Mutations in an antibody Fv directed at a DUF6894 family protein

The Fv covered a surface of strands, adjoining loops and part of a helix on its target, a DUF6894 family protein from Sphingomonadales. All structures and binding effects were computed, not measured, and may be mistaken.

Target: MPRYFFHLYDDIVLHDEEGIELPDIAAARDEAVRAAREMACQEVQNGKLSLHHRIEVEDEQNRPVLTLPFKAAFAVEDKSAG

Starting design: VH: QVQLVESGGGLVKPGGSLRLSCAASGFTLREQAVNWVRQAPGKGLEWVGRIRSKKYGGTTDHAAPVKGRFAISRDDSENTLYLQMNSLKTEDTAVYYCTTYLREETSWEIRYIEVWGQGTMVTVSS VL: DIQMTQSPSSLSASVGDRVTITCRAGQSIDYVVNWYQQKPGKAPKLLIYADSNLASGVPSRFSGSGSGTDFTLTISSLQREDFATYYCQQLSSDDSFGGGTKVEIK

In silico complex, binder last:
Amino acid sequence: MPRYFFHLYDDIVLHDEEGIELPDIAAARDEAVRAAREMACQEVQNGKLSLHHRIEVEDEQNRPVLTLPFKAAFAVEDKSAG
Amino acid sequence: QVQLVESGGGLVKPGGSLRLSCAASGFTLREQAVNWVRQAPGKGLEWVGRIRSKKYGGTTDHAAPVKGRFAISRDDSENTLYLQMNSLKTEDTAVYYCTTYLREETSWEIRYIEVWGQGTMVTVSS
Amino acid sequence: DIQMTQSPSSLSASVGDRVTITCRAGQSIDYVVNWYQQKPGKAPKLLIYADSNLASGVPSRFSGSGSGTDFTLTISSLQREDFATYYCQQLSSDDSFGGGTKVEIK
Repeated sequence: MPRYFFHLYDDIVLHDEEGIELPDIAAARDEAVRAAREMACQEVQNGKLSLHHRIEVEDEQNRPVLTLPFKAAFAVEDKSAG
Repeated sequence: QVQLVESGGGLVKPGGSLRLSCAASGFTLREQAVNWVRQAPGKGLEWVGRIRSKKYGGTTDHAAPVKGRFAISRDDSENTLYLQMNSLKTEDTAVYYCTTYLREETSWEIRYIEVWGQGTMVTVSS
Repeated sequence: DIQMTQSPSSLSASVGDRVTITCRAGQSIDYVVNWYQQKPGKAPKLLIYADSNLASGVPSRFSGSGSGTDFTLTISSLQREDFATYYCQQLSSDDSFGGGTKVEIK
């Protein structure tokens, strides 16, 4: 089963040195979304949200296979209030 | 500057053997997976095989047409890897390239560099 | 394993034309696709990685798109330096390439 690595790029870089065995790129994309949502929740708890932070996913050969910015992991709705 | 250089190509008869080298400069091969890709004259690119980094067990994969005949190894002290080609066939005639991915990054930027050698020509002919 | 069928095998176009090259997998693939440019006598050069991402130093007239079985490389306004052969590659256990598309400029 392929192994994918999920590196977090925000104000600092956190490398995933262990990786996760996942069946395919679709599963890797789902994991990147889950990770981005979790990190975004932590940012919100600290009073801000930086939608330009991102997950960079690599395969075992260090080949880039996916870039997931936090803004792509969820929808933001801002409906006007009167 | 980062570079891969293949060597060891030449003319060999069918059934013969040849060992190609892929030497790296400007970076360390130990932590890299490396692929061999070949191109027959006037034809397209064909993946031949790979060797994984030592971190991932140093295991190898080979394309079906060469499995059992070709073997990939590395010598990390020489910053070089090898493609041993046995039981060569006329269909193995090609330019052979080695290639790898490098990740260069700062605290705020990541850049991927795909490195290819210039290739070495192997001709298998009676 | 999954073969990548690349089309057309060759084409001729004028400077400024929009050029489209396609690769089709024999079944829906769960892998990403890279695109390469190769000029005569030289090693291939990465243009597009992971379906749609532009490699460093590659002009913005190149773009990639697609998913599932069909993947496309587009050159929005062909330039004289774009005379080359283009290859797709699936990033799988066997990293297979498409058959190539030779682009000739009229």

Numbering runs sequentially along each chain. Binder residues are labelled heavy or light, and all others belong to the target. Each variant was built on the current lead, initially the starting design.

By the model's reckoning, heavy R50K with light D30K/A50I was a weaker binder than the current lead. Heavy Arg50 had rested against Gln61, light Asp30 against the like-charged Asp24, and light Ala50 against Val65. The variant could not be placed reliably on the target. Isoleucine may have crowded Val65, but the three effects could not be separated.

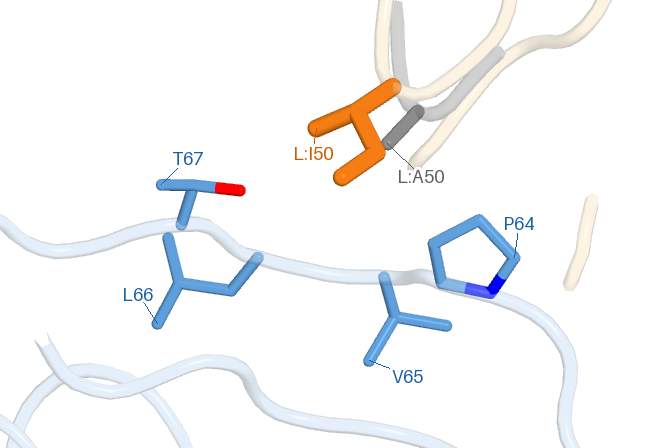
Light A50I beside target Pro64, Val65, Leu66 and Thr67, with the old side chain gray, the new one orange and target residues blue. Throughout, dashed lines are the polar contacts of just the one model drawn; only those that persist from model to model count as bonds in the text.

Heavy Y101V/W108Y with light D30E was expected to bind more strongly, and became the current lead. In CDR-H3, heavy Val101 kept the tyrosine's contact with Arg63 but lost Pro64, while heavy Tyr108 grazed Asp11 where tryptophan had made no steady contact. In CDR-L1, light Glu30 formed a salt bridge with Arg29 of the helix. Exchanging a repulsion near Asp24 for an attraction plausibly helped.

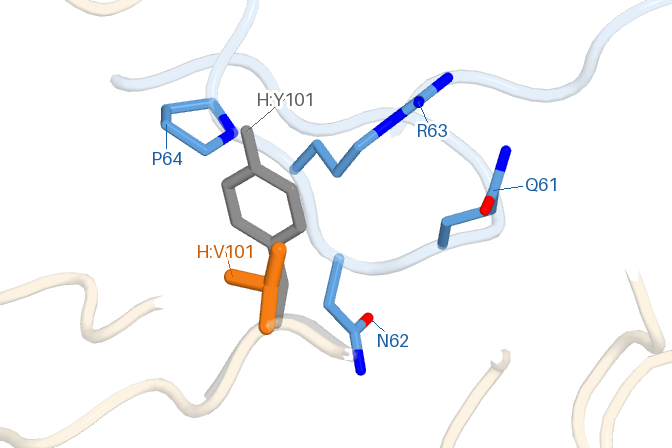
Heavy Y101V beside target Gln61, Asn62, Arg63 and Pro64.

Against the current lead, heavy N35D/R103L lost heavily on predicted affinity. Heavy Asn35 had hydrogen-bonded to Gln61, and heavy Arg103 had formed a salt bridge with Glu58. No dependable complex emerged. Leucine cannot pair with a carboxylate, and aspartate lacks asparagine's hydrogen-bond donor, so either mutation could have been costly.

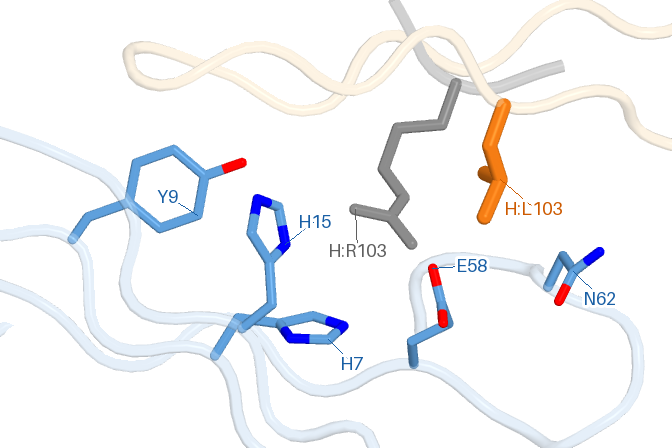
Heavy R103L near target His7, Tyr9, His15 and Glu58.

On this prediction, heavy Y112V with light V32D/N53D would make binding far weaker. Heavy Tyr112 had hydrogen-bonded to Glu58 and lain against Pro64, light Val32 had contacted Ile25 and Val65, and light Asn53 had brushed Thr67. The variant's placement was uncertain. Losing the ring and putting a charge against a hydrophobic patch were both likely liabilities.

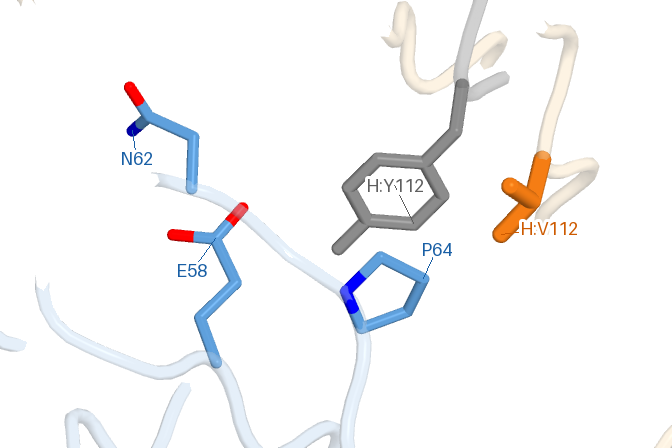
Heavy Y112V near target Glu58, Asn62 and Pro64.

The model rated heavy Y56F/R111P a stronger binder, making it the current lead. Heavy Phe56, in CDR-H2, contacted Phe5 and Glu60 as tyrosine had. Heavy Pro111 settled against Tyr9, whereas arginine had found no steady partner. Heavy Tyr108 now also packed against Tyr9 and hydrogen-bonded to its backbone. Heavy Arg103 shifted its packing from Glu58 to His15, which heavy Glu105 released. Proline may have stiffened CDR-H3 in a shape suited to this strand.

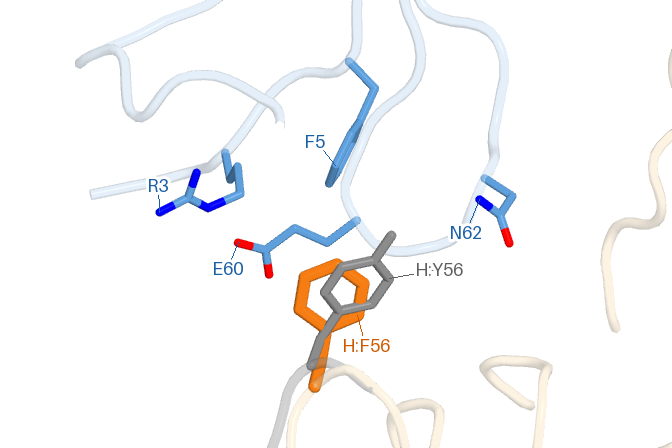
Heavy Y56F near target Arg3, Phe5 and Glu60.

Heavy N35S/Y108E/Y112L was predicted to show much weaker binding than the current lead. Heavy Ser35 lost the hydrogen bond to Gln61, and heavy Leu112 kept Pro64 but lost Glu58. Heavy Tyr108 had lain against Tyr9, Asp10 and Val13, hydrogen-bonding to the backbone of Tyr9 and Asp10 and, through its own backbone, to Arg54. Glutamate there merely brushed Arg54, and heavy Pro111 also left Tyr9. The damage thus appeared spread across the interface.

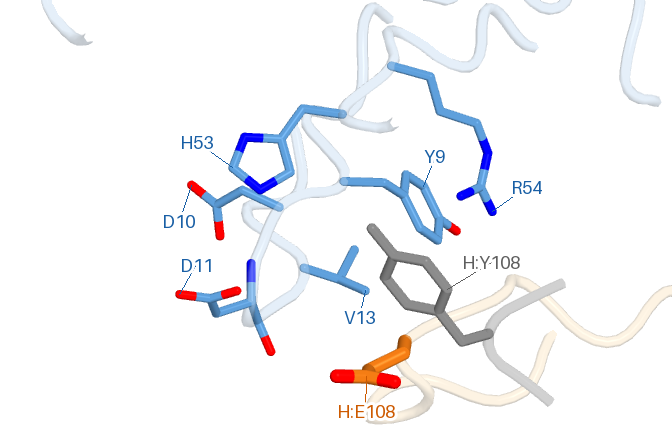
Heavy Y108E near target Tyr9, Asp10, Val13 and Arg54.

Heavy F56M/Y108L with light S92A lost to the current lead on computed affinity. Heavy Met56 kept Phe5 and Glu60 and added Arg3, while light Ala92 grazed Arg63 as serine had. Heavy Leu108 retained the backbone bond to Arg54 and touched Asp11, but gave up Tyr9, Asp10 and Val13. The missing ring and hydroxyl seemed the likeliest cause.

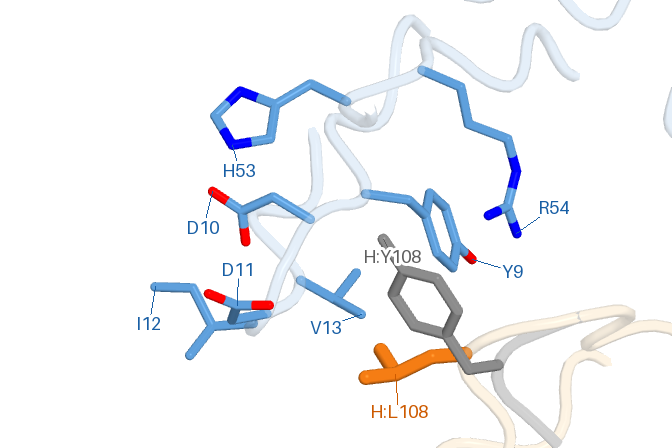
Heavy Y108L near target Tyr9, Asp10, Asp11, Val13 and Arg54.

Heavy V101G/Y112Q was predicted to weaken binding greatly. No trustworthy binding arrangement was found. Glycine removed the side chain that had met Arg63 and may have loosened CDR-H3. Glutamine could in principle hydrogen-bond to Glu58, but offered no ring to cover Pro64.

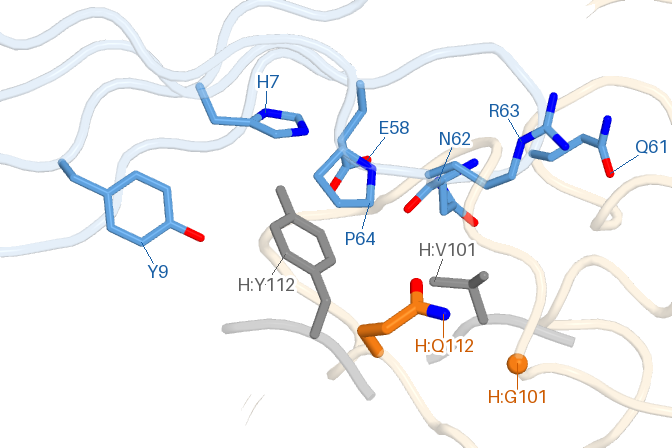
Heavy Y112Q and V101G, laid onto the earlier design's pose, near target Glu58, Arg63 and Pro64.

By the model's estimate, heavy Y108R with light D95E was a weaker binder than the current lead. Light Glu95 preserved the aspartate's salt bridge with Arg63. Heavy Arg108 kept the Arg54 bond and reached the backbone of Asp11, but abandoned Tyr9, Asp10 and Val13. Heavy Tyr112 also traded Glu58 for Arg63. A positive charge apparently did not substitute for tyrosine's fit, even beside an acidic loop.

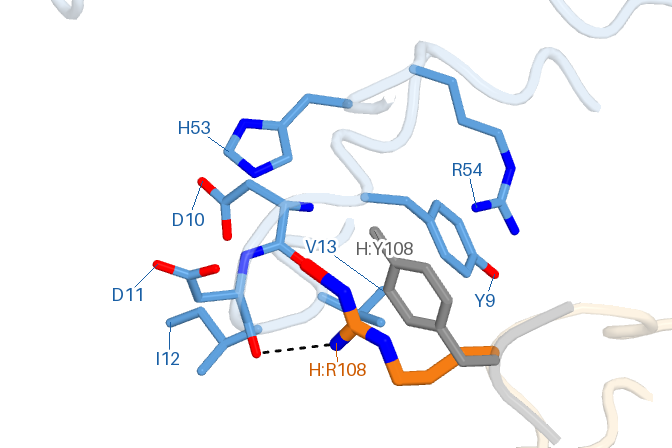
Heavy Y108R near target Tyr9, Asp10, Asp11, Val13 and Arg54.

Heavy V101W/E105D with light L91I was expected to show stronger binding, and became the current lead. Heavy Trp101 spanned Arg63 and Pro64, recovering the contact that valine lacked. Heavy Asp105 just reached His15, and light Ile91 met Arg63 as leucine had. Heavy Arg103 gained packing against His7 and Glu58 and a hydrogen bond to His15. The broad indole and the better-seated arginine could both have contributed.

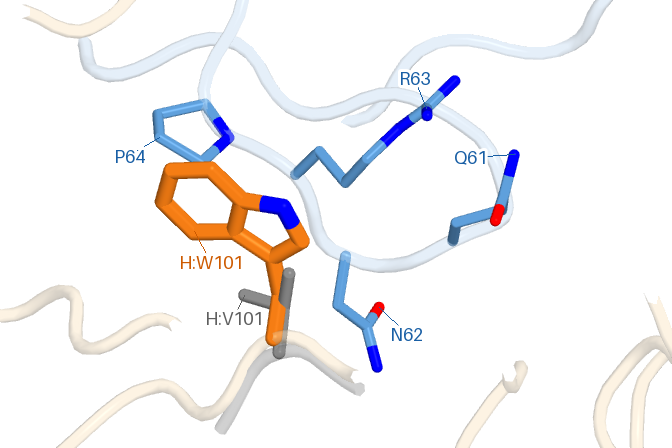
Heavy V101W beside target Gln61, Asn62, Arg63 and Pro64.

Against the current lead, heavy R30I/Y108P/P111I lost on predicted affinity. Heavy position 30 made no steady contact with either side chain. Heavy Pro108 touched Asp10 and kept a backbone bond to Arg54, but lost tyrosine's other contacts. Heavy Ile111 left Tyr9, and heavy Arg103 lost His7 and its packing on His15. New bonds from heavy Arg52 to Glu60 and heavy Asp105 to Tyr9 apparently did not compensate.

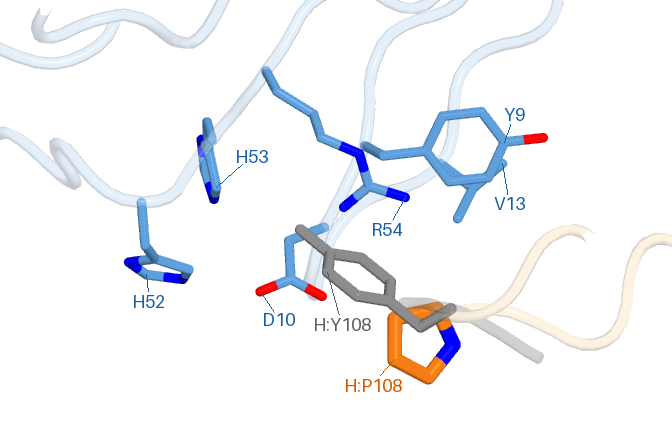
Heavy Y108P near target Tyr9, Asp10, Val13 and Arg54.

On this prediction, heavy Q32L/W101L/Y108D would make binding far weaker. Heavy Leu32 lost a marginal contact with Asn62, heavy Leu101 kept Arg63 but not Pro64, and heavy Asp108 made no steady contact. Heavy Tyr112 also lost its packing on Glu56. Since valine at heavy 101 had likewise missed Pro64 in an earlier lead, the larger cost may have come from heavy 108, where Asp10 and Asp11 could repel an acid.

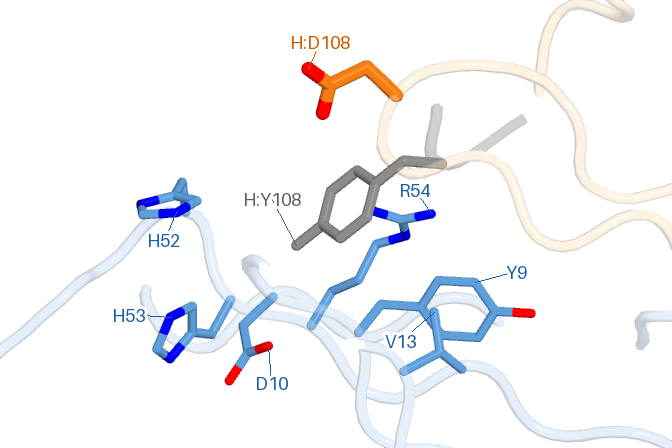
Heavy Y108D near target Tyr9, Asp10, Val13 and Arg54.

The model judged heavy F56Y/W101Q with light I91E a much weaker binder than the current lead. It gave no reliable complex. Heavy Phe56 had covered Phe5 and Glu60, while heavy Trp101 and light Ile91 had both packed against Arg63. Although glutamate could pair with arginine, making both neighbors polar probably removed useful nonpolar packing.

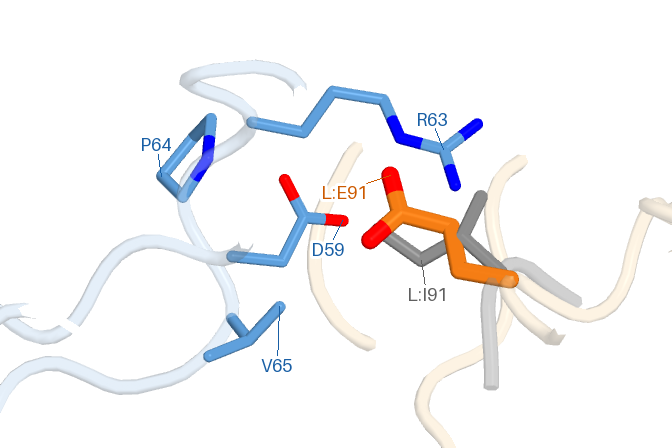
Light I91E near target Asp59, Arg63, Pro64 and Val65.

Heavy Q32N/A33K with light N53Y was expected to bind far more weakly. Heavy Gln32 had grazed Asn62, heavy Ala33 had sat against Gln61, and light Asn53 had hydrogen-bonded to Thr67. The variant's position on the target remained unresolved. Lysine may have been too large for the space beside Gln61, and tyrosine may have disrupted the Thr67 bond.

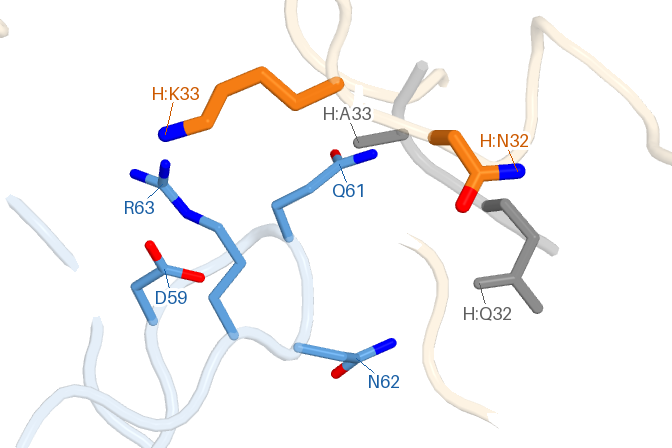
Heavy A33K and Q32N near target Asp59, Gln61, Asn62 and Arg63.

Heavy F56Y/D105E with light E30D roughly tied with the current lead on predicted affinity, and was not carried forward. Heavy Tyr56 and Glu105 kept their predecessors' contacts, although heavy Arg103 lost packing on His7. Light Asp30 lost the Arg29 salt bridge and only brushed Ile25 and Ala26. Unless the effects cancelled, these three choices mattered little. That suggested the earlier gains owed more to the accompanying mutations, including heavy R111P.

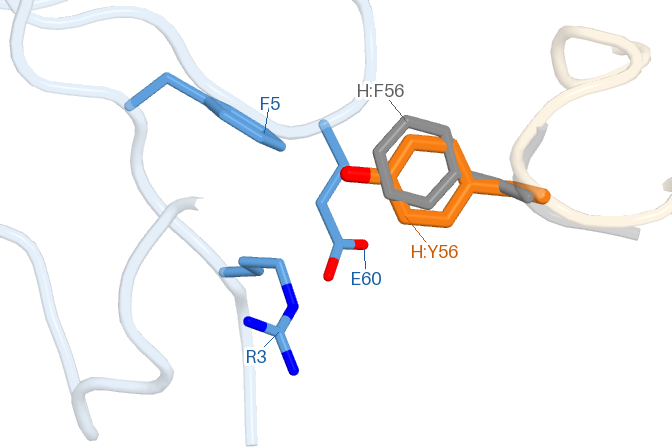
Heavy F56Y near target Arg3, Phe5 and Glu60.

The best design overall carried heavy Y56F/Y101W/E105D/W108Y/R111P and light D30E/L91I. It was predicted to bind far more strongly than the starting design, with a confidently modelled interface.

Final design: VH: QVQLVESGGGLVKPGGSLRLSCAASGFTLREQAVNWVRQAPGKGLEWVGRIRSKKFGGTTDHAAPVKGRFAISRDDSENTLYLQMNSLKTEDTAVYYCTTWLREDTSYEIPYIEVWGQGTMVTVSS VL: DIQMTQSPSSLSASVGDRVTITCRAGQSIEYVVNWYQQKPGKAPKLLIYADSNLASGVPSRFSGSGSGTDFTLTISSLQREDFATYYCQQISSDDSFGGGTKVEIK

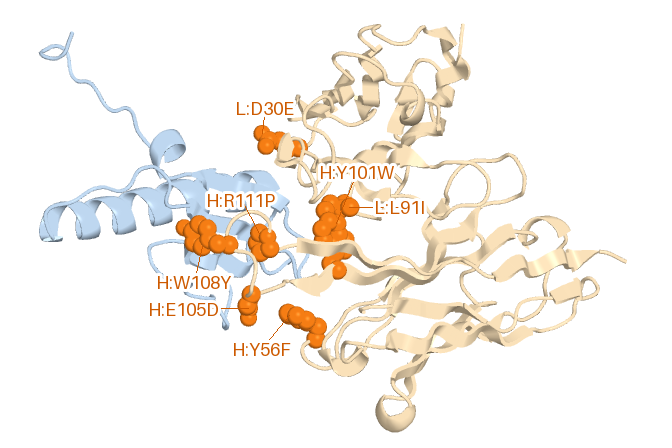
The final complex, with the target pale blue, the binder pale orange and side chains that differ from the start as orange spheres.

The predictions favored an interface centered on CDR-H3, although no mutation was tested alone. The preferred residues were tyrosine at heavy 108 for Tyr9, Asp10 and Val13, proline at heavy 111 against Tyr9, and arginine at heavy 103 for Glu58, His7 and His15. Tyrosine at heavy 112 served Glu58 and Pro64. Tryptophan at heavy 101 covered Arg63 and Pro64, though valine had been workable.

Around this core, the predictions favored small heavy Ala33 and hydrogen-bonding heavy Asn35 and Arg50 at Gln61, nonpolar light Val32 and Ala50 at Val65, and light Asn53 at Thr67. Arg63 suited nonpolar light Ile91 together with acidic light Asp95. Either phenylalanine or tyrosine appeared acceptable at heavy 56, as did either acid at heavy 105 and light 30. The predictions argued against replacing heavy Tyr108, especially with an acid, or removing heavy Tyr112 or Arg103. More tentatively, since those variants could not be placed, they disfavored added bulk beside Gln61 or Val65 and charges at light 32 or 91.